# Substitutions in a minibinder against Brachyspira molybdopterin adenylyltransferase

Target, molybdopterin adenylyltransferase from Brachyspira (possibly a single domain): MRILVITVSDRAYKGIYQDKSGEIIIKTLEEELKDKIINKIIIPDEYDIILNTLENNKDKFDIIITTGGTGLSQRDVTPEATMEFCKKEVRGVSDYLRQESMKETIFASLSRGYAGINDNVFVVNFPGSEKAAKYCTKLIVPLLEHIIAMIKGEGH

Starting minibinder: MVAEQRSADGRSRRRAVASRTDRGDLRVQLFRFYRDEDGRPRRQQLFLVIISPSFAPDPADREDIALEFIRDDEGAEAAALALAALAQ

Structure prediction before any mutation:
Amino acid sequence: MRILVITVSDRAYKGIYQDKSGEIIIKTLEEELKDKIINKIIIPDEYDIILNTLENNKDKFDIIITTGGTGLSQRDVTPEATMEFCKKEVRGVSDYLRQESMKETIFASLSRGYAGINDNVFVVNFPGSEKAAKYCTKLIVPLLEHIIAMIKGEGH
Amino acid sequence: MVAEQRSADGRSRRRAVASRTDRGDLRVQLFRFYRDEDGRPRRQQLFLVIISPSFAPDPADREDIALEFIRDDEGAEAAALALAALAQ
């Protein structure tokens, strides 16, 4: 499977601080997956940059995972850019991630993370904290092969 | 394996790092080093790719896939040099 991991963070993009959430997602995917391409990039918290990044990569990957920009601030626009990009919402996945994360902390209820499909690519938003990003990665990994198969119409 | 090159305007440089994991996964990482508006040195991570042998069994195919993701970046030559050095 082909996976793109996008860290959405102004400060990580500028190289001001280490992208711990993106790094832990990559590490967890490397541990859990054998047959893969994994790409990682960092982009700023800008609506148009997020949307254009999704558009430019939609044919190169099966799965796109974002981390960051899902909170309540004015700079947190990842869900809105993802909703604009996607043609179908996969509400069950975003609800599942939030519900399971709330077992660890009630503050997971404040995440505005989205999940959806544009043609052949599945996109899911993770929160920006290292702990939440790791946990969400472990939760999504068992679903990934099924998601790809269902999008292709191979779900027998 | 490491290779570097300067940007066309000479204001920044690219560093490419190529390696293999114990499982044989190809890893290529690209950094940009520059000075911000205050003159402070910064390191951006521009790109990371990881390709498993089971996805692309031929090592040359893994290298071609990695370079395809980078080919429009000013660091593409550095990435090619780092990959060539790793292949030896």
């Amino acid at each position: 499977m082909r996976i793109l991991v996008i860290t959405v963070s102004d400060r990580a993009y500028k190289g001001i601080y280490q992208d711990k959430s993106g790094e832990i997602i990559i590490k967890t995917l490397e541990e859990e997956l054998k047959d893969k391409i994994i790409n990682k990039i960092i982009i700023p918290d800008e609506y148009d940059i997020i949307l254009n990044t999704l558009e430019n990569n939609k044919d190169k990957f099966d799965i796109i995972i974002t981390t960051g920009g899902t909170g309540l601030s004015q700079r947190d626009v990842t869900p809105e850019a993802t909703m604009e990009f996607c043609k179908k919402e996969v509400r069950g996945v975003s609800d599942y991630l939030r519900q399971e994360s709330m077992k660890e902390t009630i503050f997971a209820s404040l995440s505005r993370g989205y999940a959806g499909i544009n043609d052949n690519v599945f996109v899911v938003n993770f929160p920006g904290s290292e702990k939440a990003a790791k946990y969400c990665t472990k939760l999504i990994v068992p679903l990934l092969e099924h998601i790809i198969a269902m999008i292709k119409g191979e779900g027998h | 394996m490491v290779a570097e090159q300067r940007s066309a305007d000479g204001r920044s440089r690219r560093r490419a790092v190529a390696s293999r994991t114990d499982r044989g996964d190809l890893r290529v990482q690209l950094f940009r080093f520059y000075r911000d508006e205050d003159g402070r040195p910064r390191r951006q991570q521009l790109f990371l790719v990881i390709i498993s042998p089971s996805f692309a069994p031929d090592p040359a195919d893994r290298e071609d896939i990695a370079l395809e993701f980078i080919r429009d970046d000013e660091g593409a030559e550095a990435a090619a040099l780092a990959l060539a050095a790793l292949a030896q």

All structures and outcomes here were computed, not measured, and each effect was judged at the predicted interface.

## Round 1: Arg42Ala

Arg42Ala was strongly disfavored by the calculation, so the starting design remained the template, the best design so far. Arg42, on the binder's fourth strand, had only grazed target Lys14, Gly15 and Ile16, and alanine made no lasting contact. Such faint contacts did not explain so large a penalty.

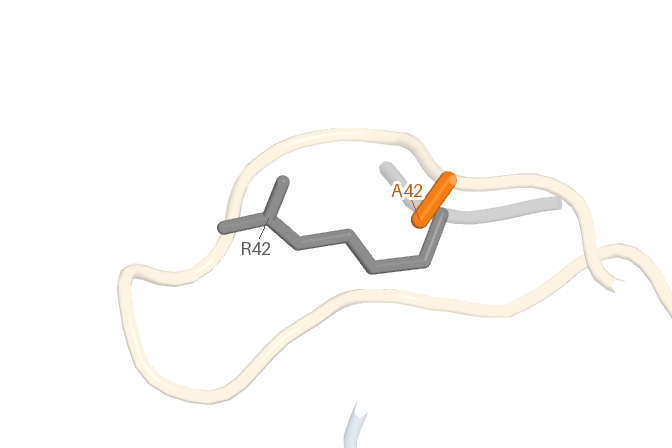
Arg42Ala, with the old binder overlaid on the new pose and no target residue near enough to draw; close-ups show old side chains gray, new ones orange and target residues blue. In every panel, a dashed line is a polar contact in that particular model; the text follows the consensus of the predictions, so the two can differ.

## Round 2: Gln44Phe

Gln44Phe came out far behind the template in the prediction. The fourth-strand glutamine had hydrogen-bonded to the backbone of target Tyr13. Phenylalanine rested against Tyr13 and Gly15, but its ring cannot form that bond, and the added nonpolar contact apparently did not compensate.

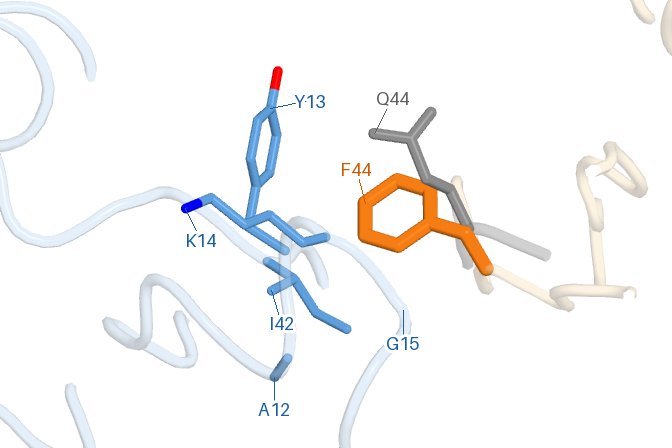
Gln44Phe with target Ala12, Tyr13, Lys14, Gly15 and Ile42.

## Round 3: Arg43Leu + Ile50Trp + Phe55Ile

Arg43Leu + Ile50Trp + Phe55Ile was predicted to be very damaging. On the fourth strand, Leu43 lost a faint touch on target Gly15, while Trp50 kept the contact with Glu30 and the backbone pairing with Ile38. In the following loop, Ile55 still met target Lys36 and Ile37 but lost Arg2 and a backbone hydrogen bond to Asp35. The blame could not be assigned to one substitution.

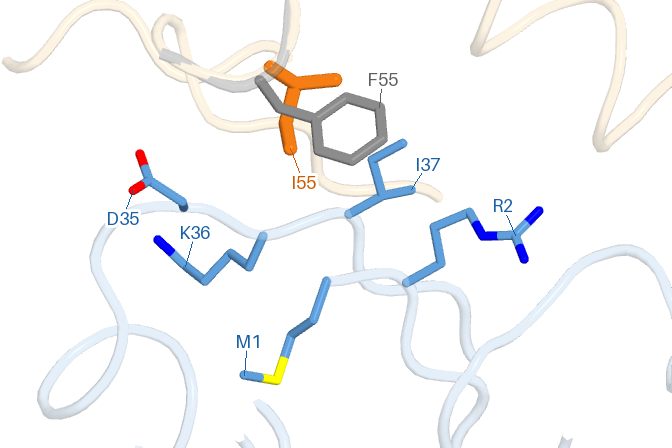
Phe55Ile with target Met1, Arg2, Asp35, Lys36 and Ile37.

## Round 4: Arg42Gly

The calculation disfavored Arg42Gly, though less severely than alanine. Glycine also made no lasting contact, and binder Tyr34 and Gln44 lost their hydrogen bonds to the backbone of target Lys14 and Tyr13. Arginine may have helped position its neighbors, but the contacts did not reveal why alanine fared worse.

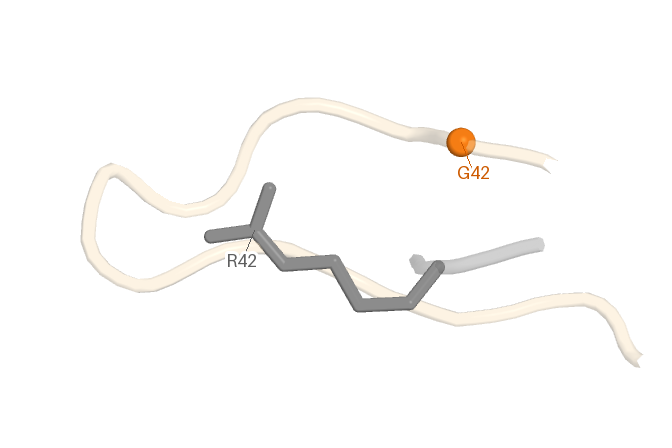
Arg42Gly, with the old binder overlaid on the new pose and no target residue within drawing range.

## Round 5: Arg43Tyr

Arg43Tyr was computed to be unfavorable. Both side chains at this fourth-strand position merely brushed target Gly15, leaving the result unexplained.

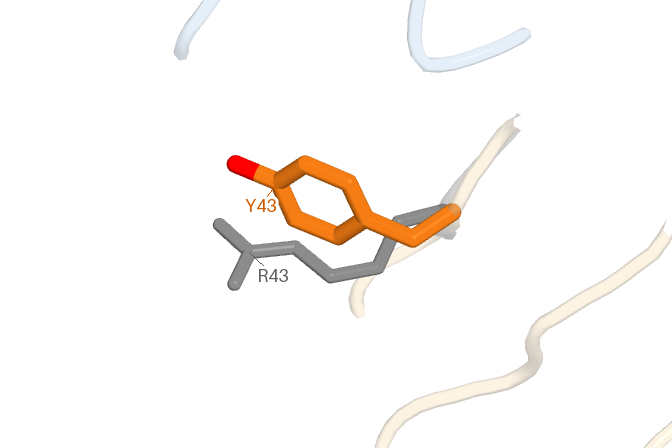
Arg43Tyr, with no target residue near enough to draw.

## Round 6: Phe69Asp

Phe69Asp was strongly disfavored, and the calculation could no longer place the binder reliably. Phe69, on the binder's first helix, had lain against target Asn39, Lys60 and Phe61. A small, charged side chain probably could not replace the ring on this partly nonpolar patch, even with a lysine nearby.

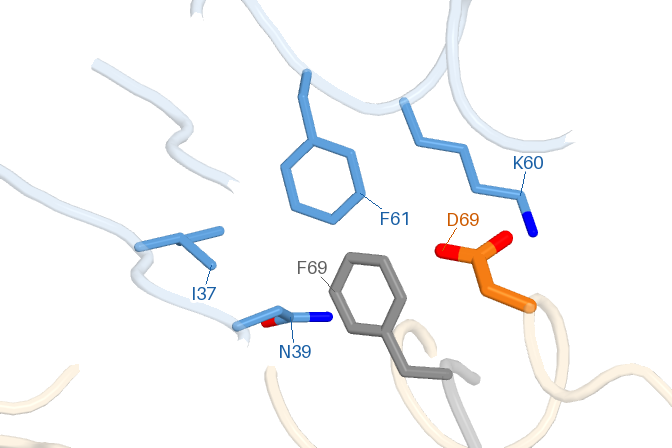
Phe69Asp overlaid on the earlier pose, with target Ile37, Asn39, Lys60 and Phe61.

## Round 7: Tyr34Ser + Gln44Gly + Phe47Ile

Tyr34Ser + Gln44Gly + Phe47Ile fell far behind in the prediction and gave no trustworthy binding arrangement. In the template, third-strand Tyr34 and fourth-strand Gln44 had hydrogen-bonded to the backbone of target Lys14 and Tyr13, and Phe47 had covered target Asn39. Shrinking them together plausibly removed too much support, though their separate costs were unknown.

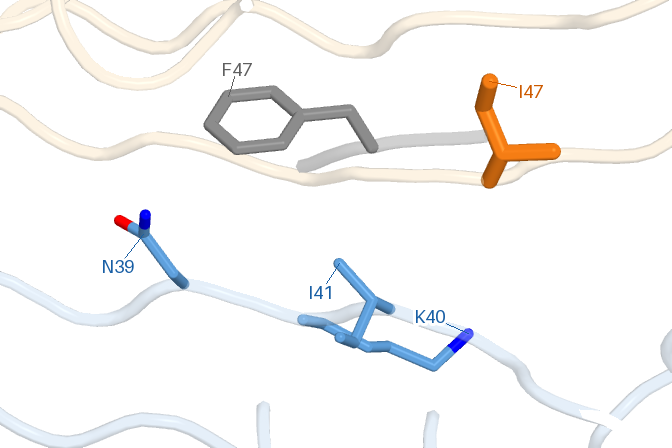
Phe47Ile overlaid on the earlier pose, with target Asn39, Lys40 and Ile41.

## Round 8: Thr21Ser + Arg27Ala + Phe69Trp

Thr21Ser + Arg27Ala + Phe69Trp was predicted to be damaging. Second-strand Ser21 lost a light touch on target Glu30, and third-strand Ala27 gave up the salt bridge to it. The bulkier Trp69 retained target Lys60 and Phe61 but not Asn39. Any of these losses could have contributed.

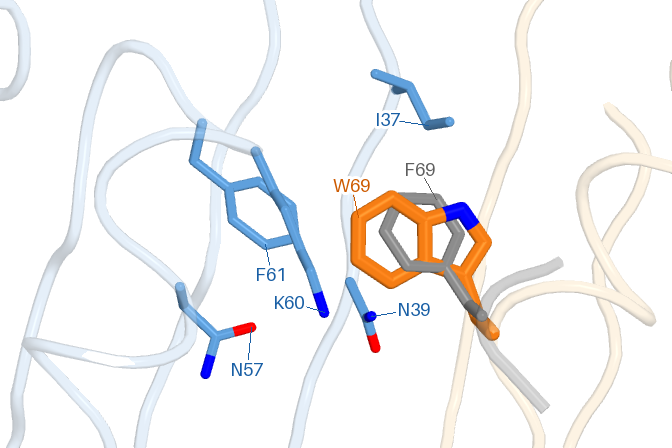
Phe69Trp with target Ile37, Asn39, Asn57, Lys60 and Phe61.

## Round 9: Arg23Tyr

Arg23Tyr was favored by the calculation and became the template. In this binder loop, arginine had scarcely reached Glu30 and Glu31 on a target helix, whereas tyrosine settled against both. Binder Thr21 also gained a hydrogen bond to Glu30, and binder Ile50 met target Ile26. A ring lying along the glutamate side chains seemed more useful than a loosely placed opposite charge.

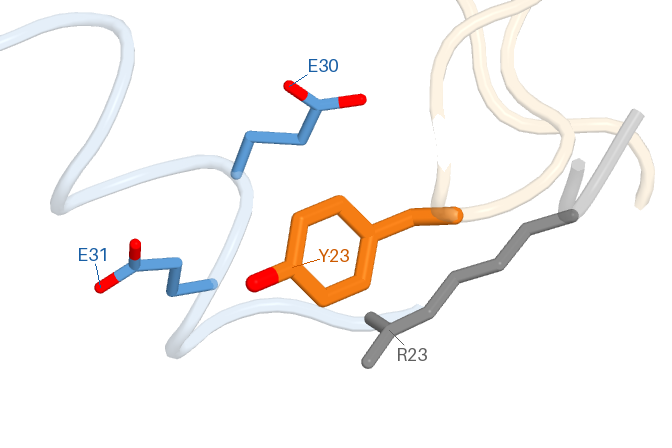
Arg23Tyr with target Glu30 and Glu31.

## Round 10: Gln45Glu + Ser54Glu + Phe69Tyr

Gln45Glu + Ser54Glu + Phe69Tyr came out ahead in the prediction and was carried forward. Fourth-strand Glu45 turned a hydrogen bond with target Lys40 into a salt bridge and contacted Ile42, despite approaching the like-charged Asp19 and Glu23. Loop residue Glu54 traded a hydrogen bond to the backbone of target Lys34 for contact with Lys34 and Asp35. Tyr69 kept the ring against target Ile37 and Phe61, lost Asn39, and added a hydrogen bond to the Lys60 backbone. The gain belonged to the set as a whole.

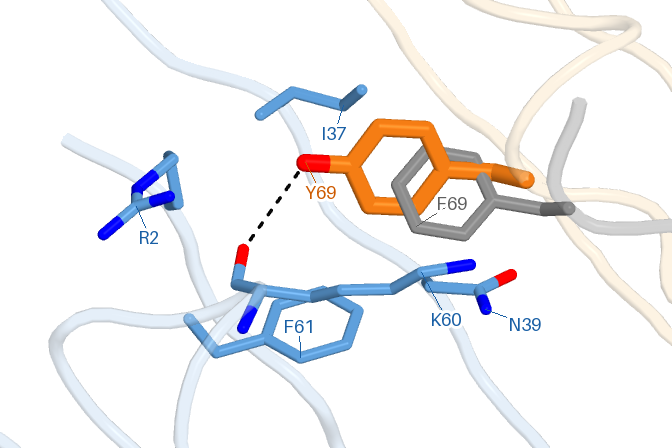
Phe69Tyr with target Arg2, Ile37, Asn39, Lys60 and Phe61.

## Round 11: Ser52Glu

Ser52Glu was computed to be highly unfavorable. Serine, just past the fourth strand, had hydrogen-bonded to the backbone of target Lys34 and Lys36. Glutamate kept the Lys36 bonds, exchanged the Lys34 bond for one to the Asp35 backbone, and added a salt bridge to Lys36. Elsewhere, binder Glu54 lost target Lys34 and binder Glu45 lost Ile42. A small hydroxyl side chain probably fitted this turn better.

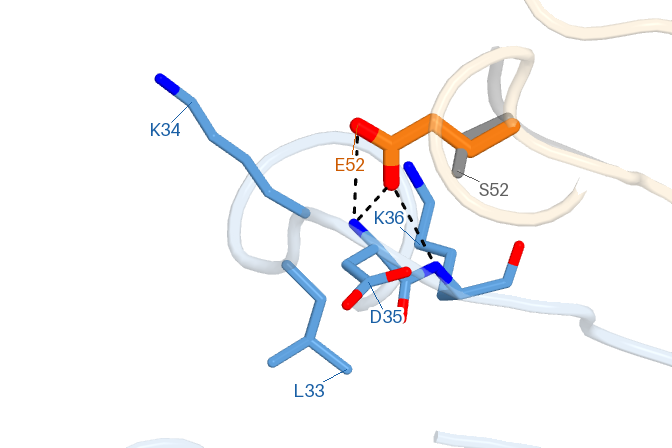
Ser52Glu with target Leu33, Lys34, Asp35 and Lys36.

## Round 12: Asp72Ala

Predicted to be advantageous, Asp72Ala joined the template. This first-helix aspartate had made no lasting contact, and alanine only skimmed target Lys60. However, binder Arg71 no longer pressed against that like-charged lysine, and binder Val49 gained contact with target Asn39. The benefit may have been indirect, through relieved repulsion or alanine's preference for helices.

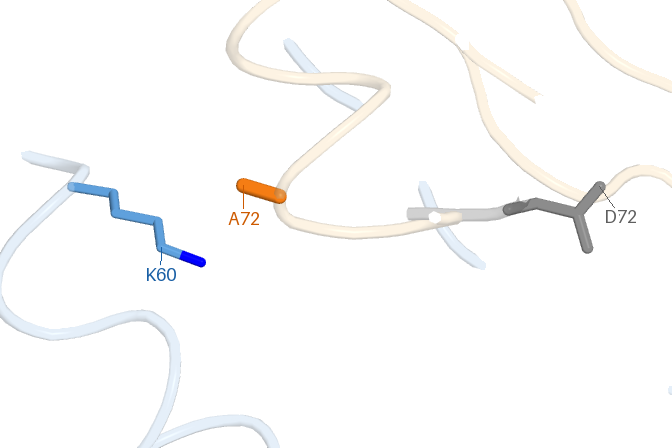
Asp72Ala with target Lys60, the old binder overlaid on the new pose.

## Round 13: Glu45Ala

The calculation heavily disfavored Glu45Ala. Alanine lost the salt bridge to target Lys40 and hardly reached Ile42. Those interactions apparently outweighed any repulsion from target Asp19 and Glu23. This showed that the side chain mattered, without establishing its share of the gain in round 10.

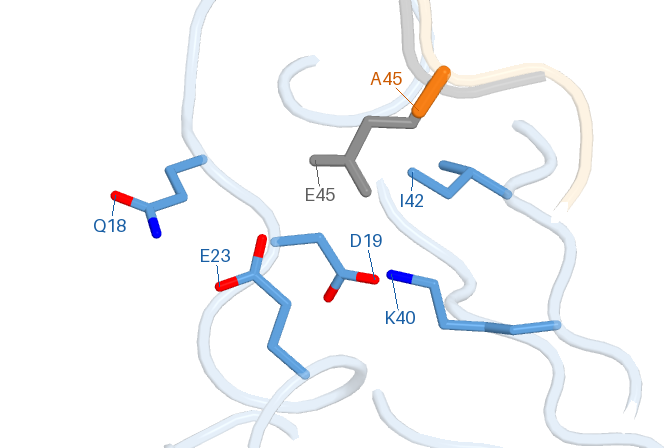
Glu45Ala with target Gln18, Asp19, Glu23, Lys40 and Ile42.

## Round 14: Arg42Met + Gln44Val + Ala72Asp

Arg42Met + Gln44Val + Ala72Asp came out far behind in the prediction. Met42 leaned on target Gly15, but Val44 lost the hydrogen bond to the Tyr13 backbone, and with Asp72 restored, binder Arg71 again crowded target Lys60. Each change echoed an earlier comparison, so all three may have contributed.

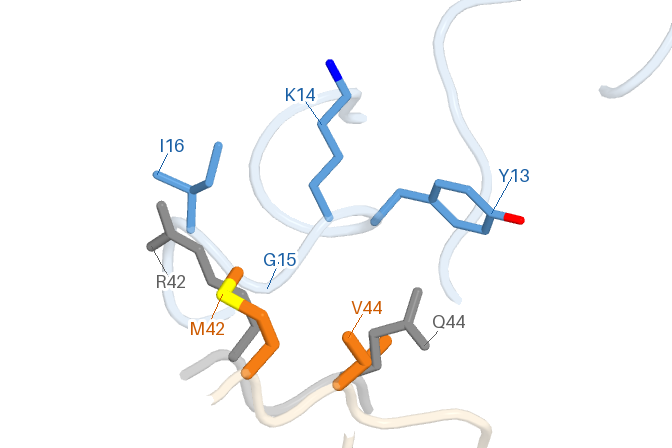
Gln44Val and Arg42Met with target Tyr13, Lys14, Gly15 and Ile16.

## Round 15: Asp73Ile

Asp73Ile was predicted to be tolerated, with no clear change, and was not kept. The first-helix aspartate had grazed target Ile41. Isoleucine instead rested on target Phe61, and binder Ala72 sat more closely against Lys60, but the extra nonpolar contact brought no evident advantage.

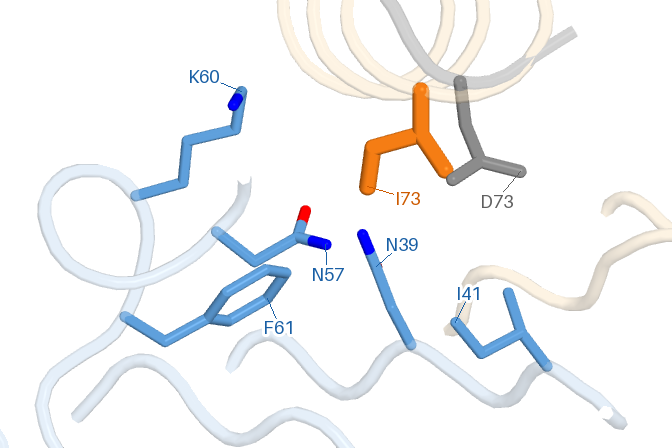
Asp73Ile with target Asn39, Ile41, Asn57, Lys60 and Phe61.

## The final design

The best design was the round 12 template, carrying Arg23Tyr + Gln45Glu + Ser54Glu + Phe69Tyr + Asp72Ala. It came out far ahead of the start, with a confidently predicted interface.

Final sequence: MVAEQRSADGRSRRRAVASRTDYGDLRVQLFRFYRDEDGRPRRQELFLVIISPEFAPDPADREDIALEYIRADEGAEAAALALAALAQ

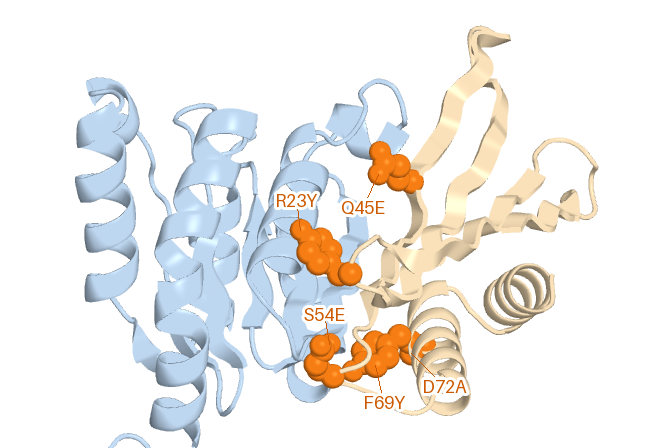
The final complex, with the target pale blue, the binder pale orange and side chains that differ from the start as orange spheres.

## What the predictions favored against this target

The modelled interface rested on strand pairing: binder Leu48, Ile50 and Ser52 made backbone hydrogen bonds with target Lys40, Ile38 and Lys36. Nonpolar Phe47, Val49, Ile51 and Phe55 covered the surface around target Ile37, Asn39 and Ile41, although none was tested alone.

Around this core, the predictions favored side chains that could hydrogen-bond to the target's backbone, namely Gln44 and the small Ser52, with Tyr34 playing a similar role. They favored glutamate over alanine at binder position 45, facing target Lys40, and tyrosine at 23, against target Glu30 and Glu31. Binder position 69 appeared to need a phenylalanine or tyrosine ring beside target Phe61, and alanine was preferred to aspartate at 72.

The changes to avoid were nonpolar residues at binder position 44, glutamate at 52 and aspartate at 69. Every variant replacing Arg42 or Arg43 also fell behind, despite their faint contacts. A residue that hardly touched the target was not necessarily free to change, and a new salt bridge or nonpolar contact did not guarantee a better prediction.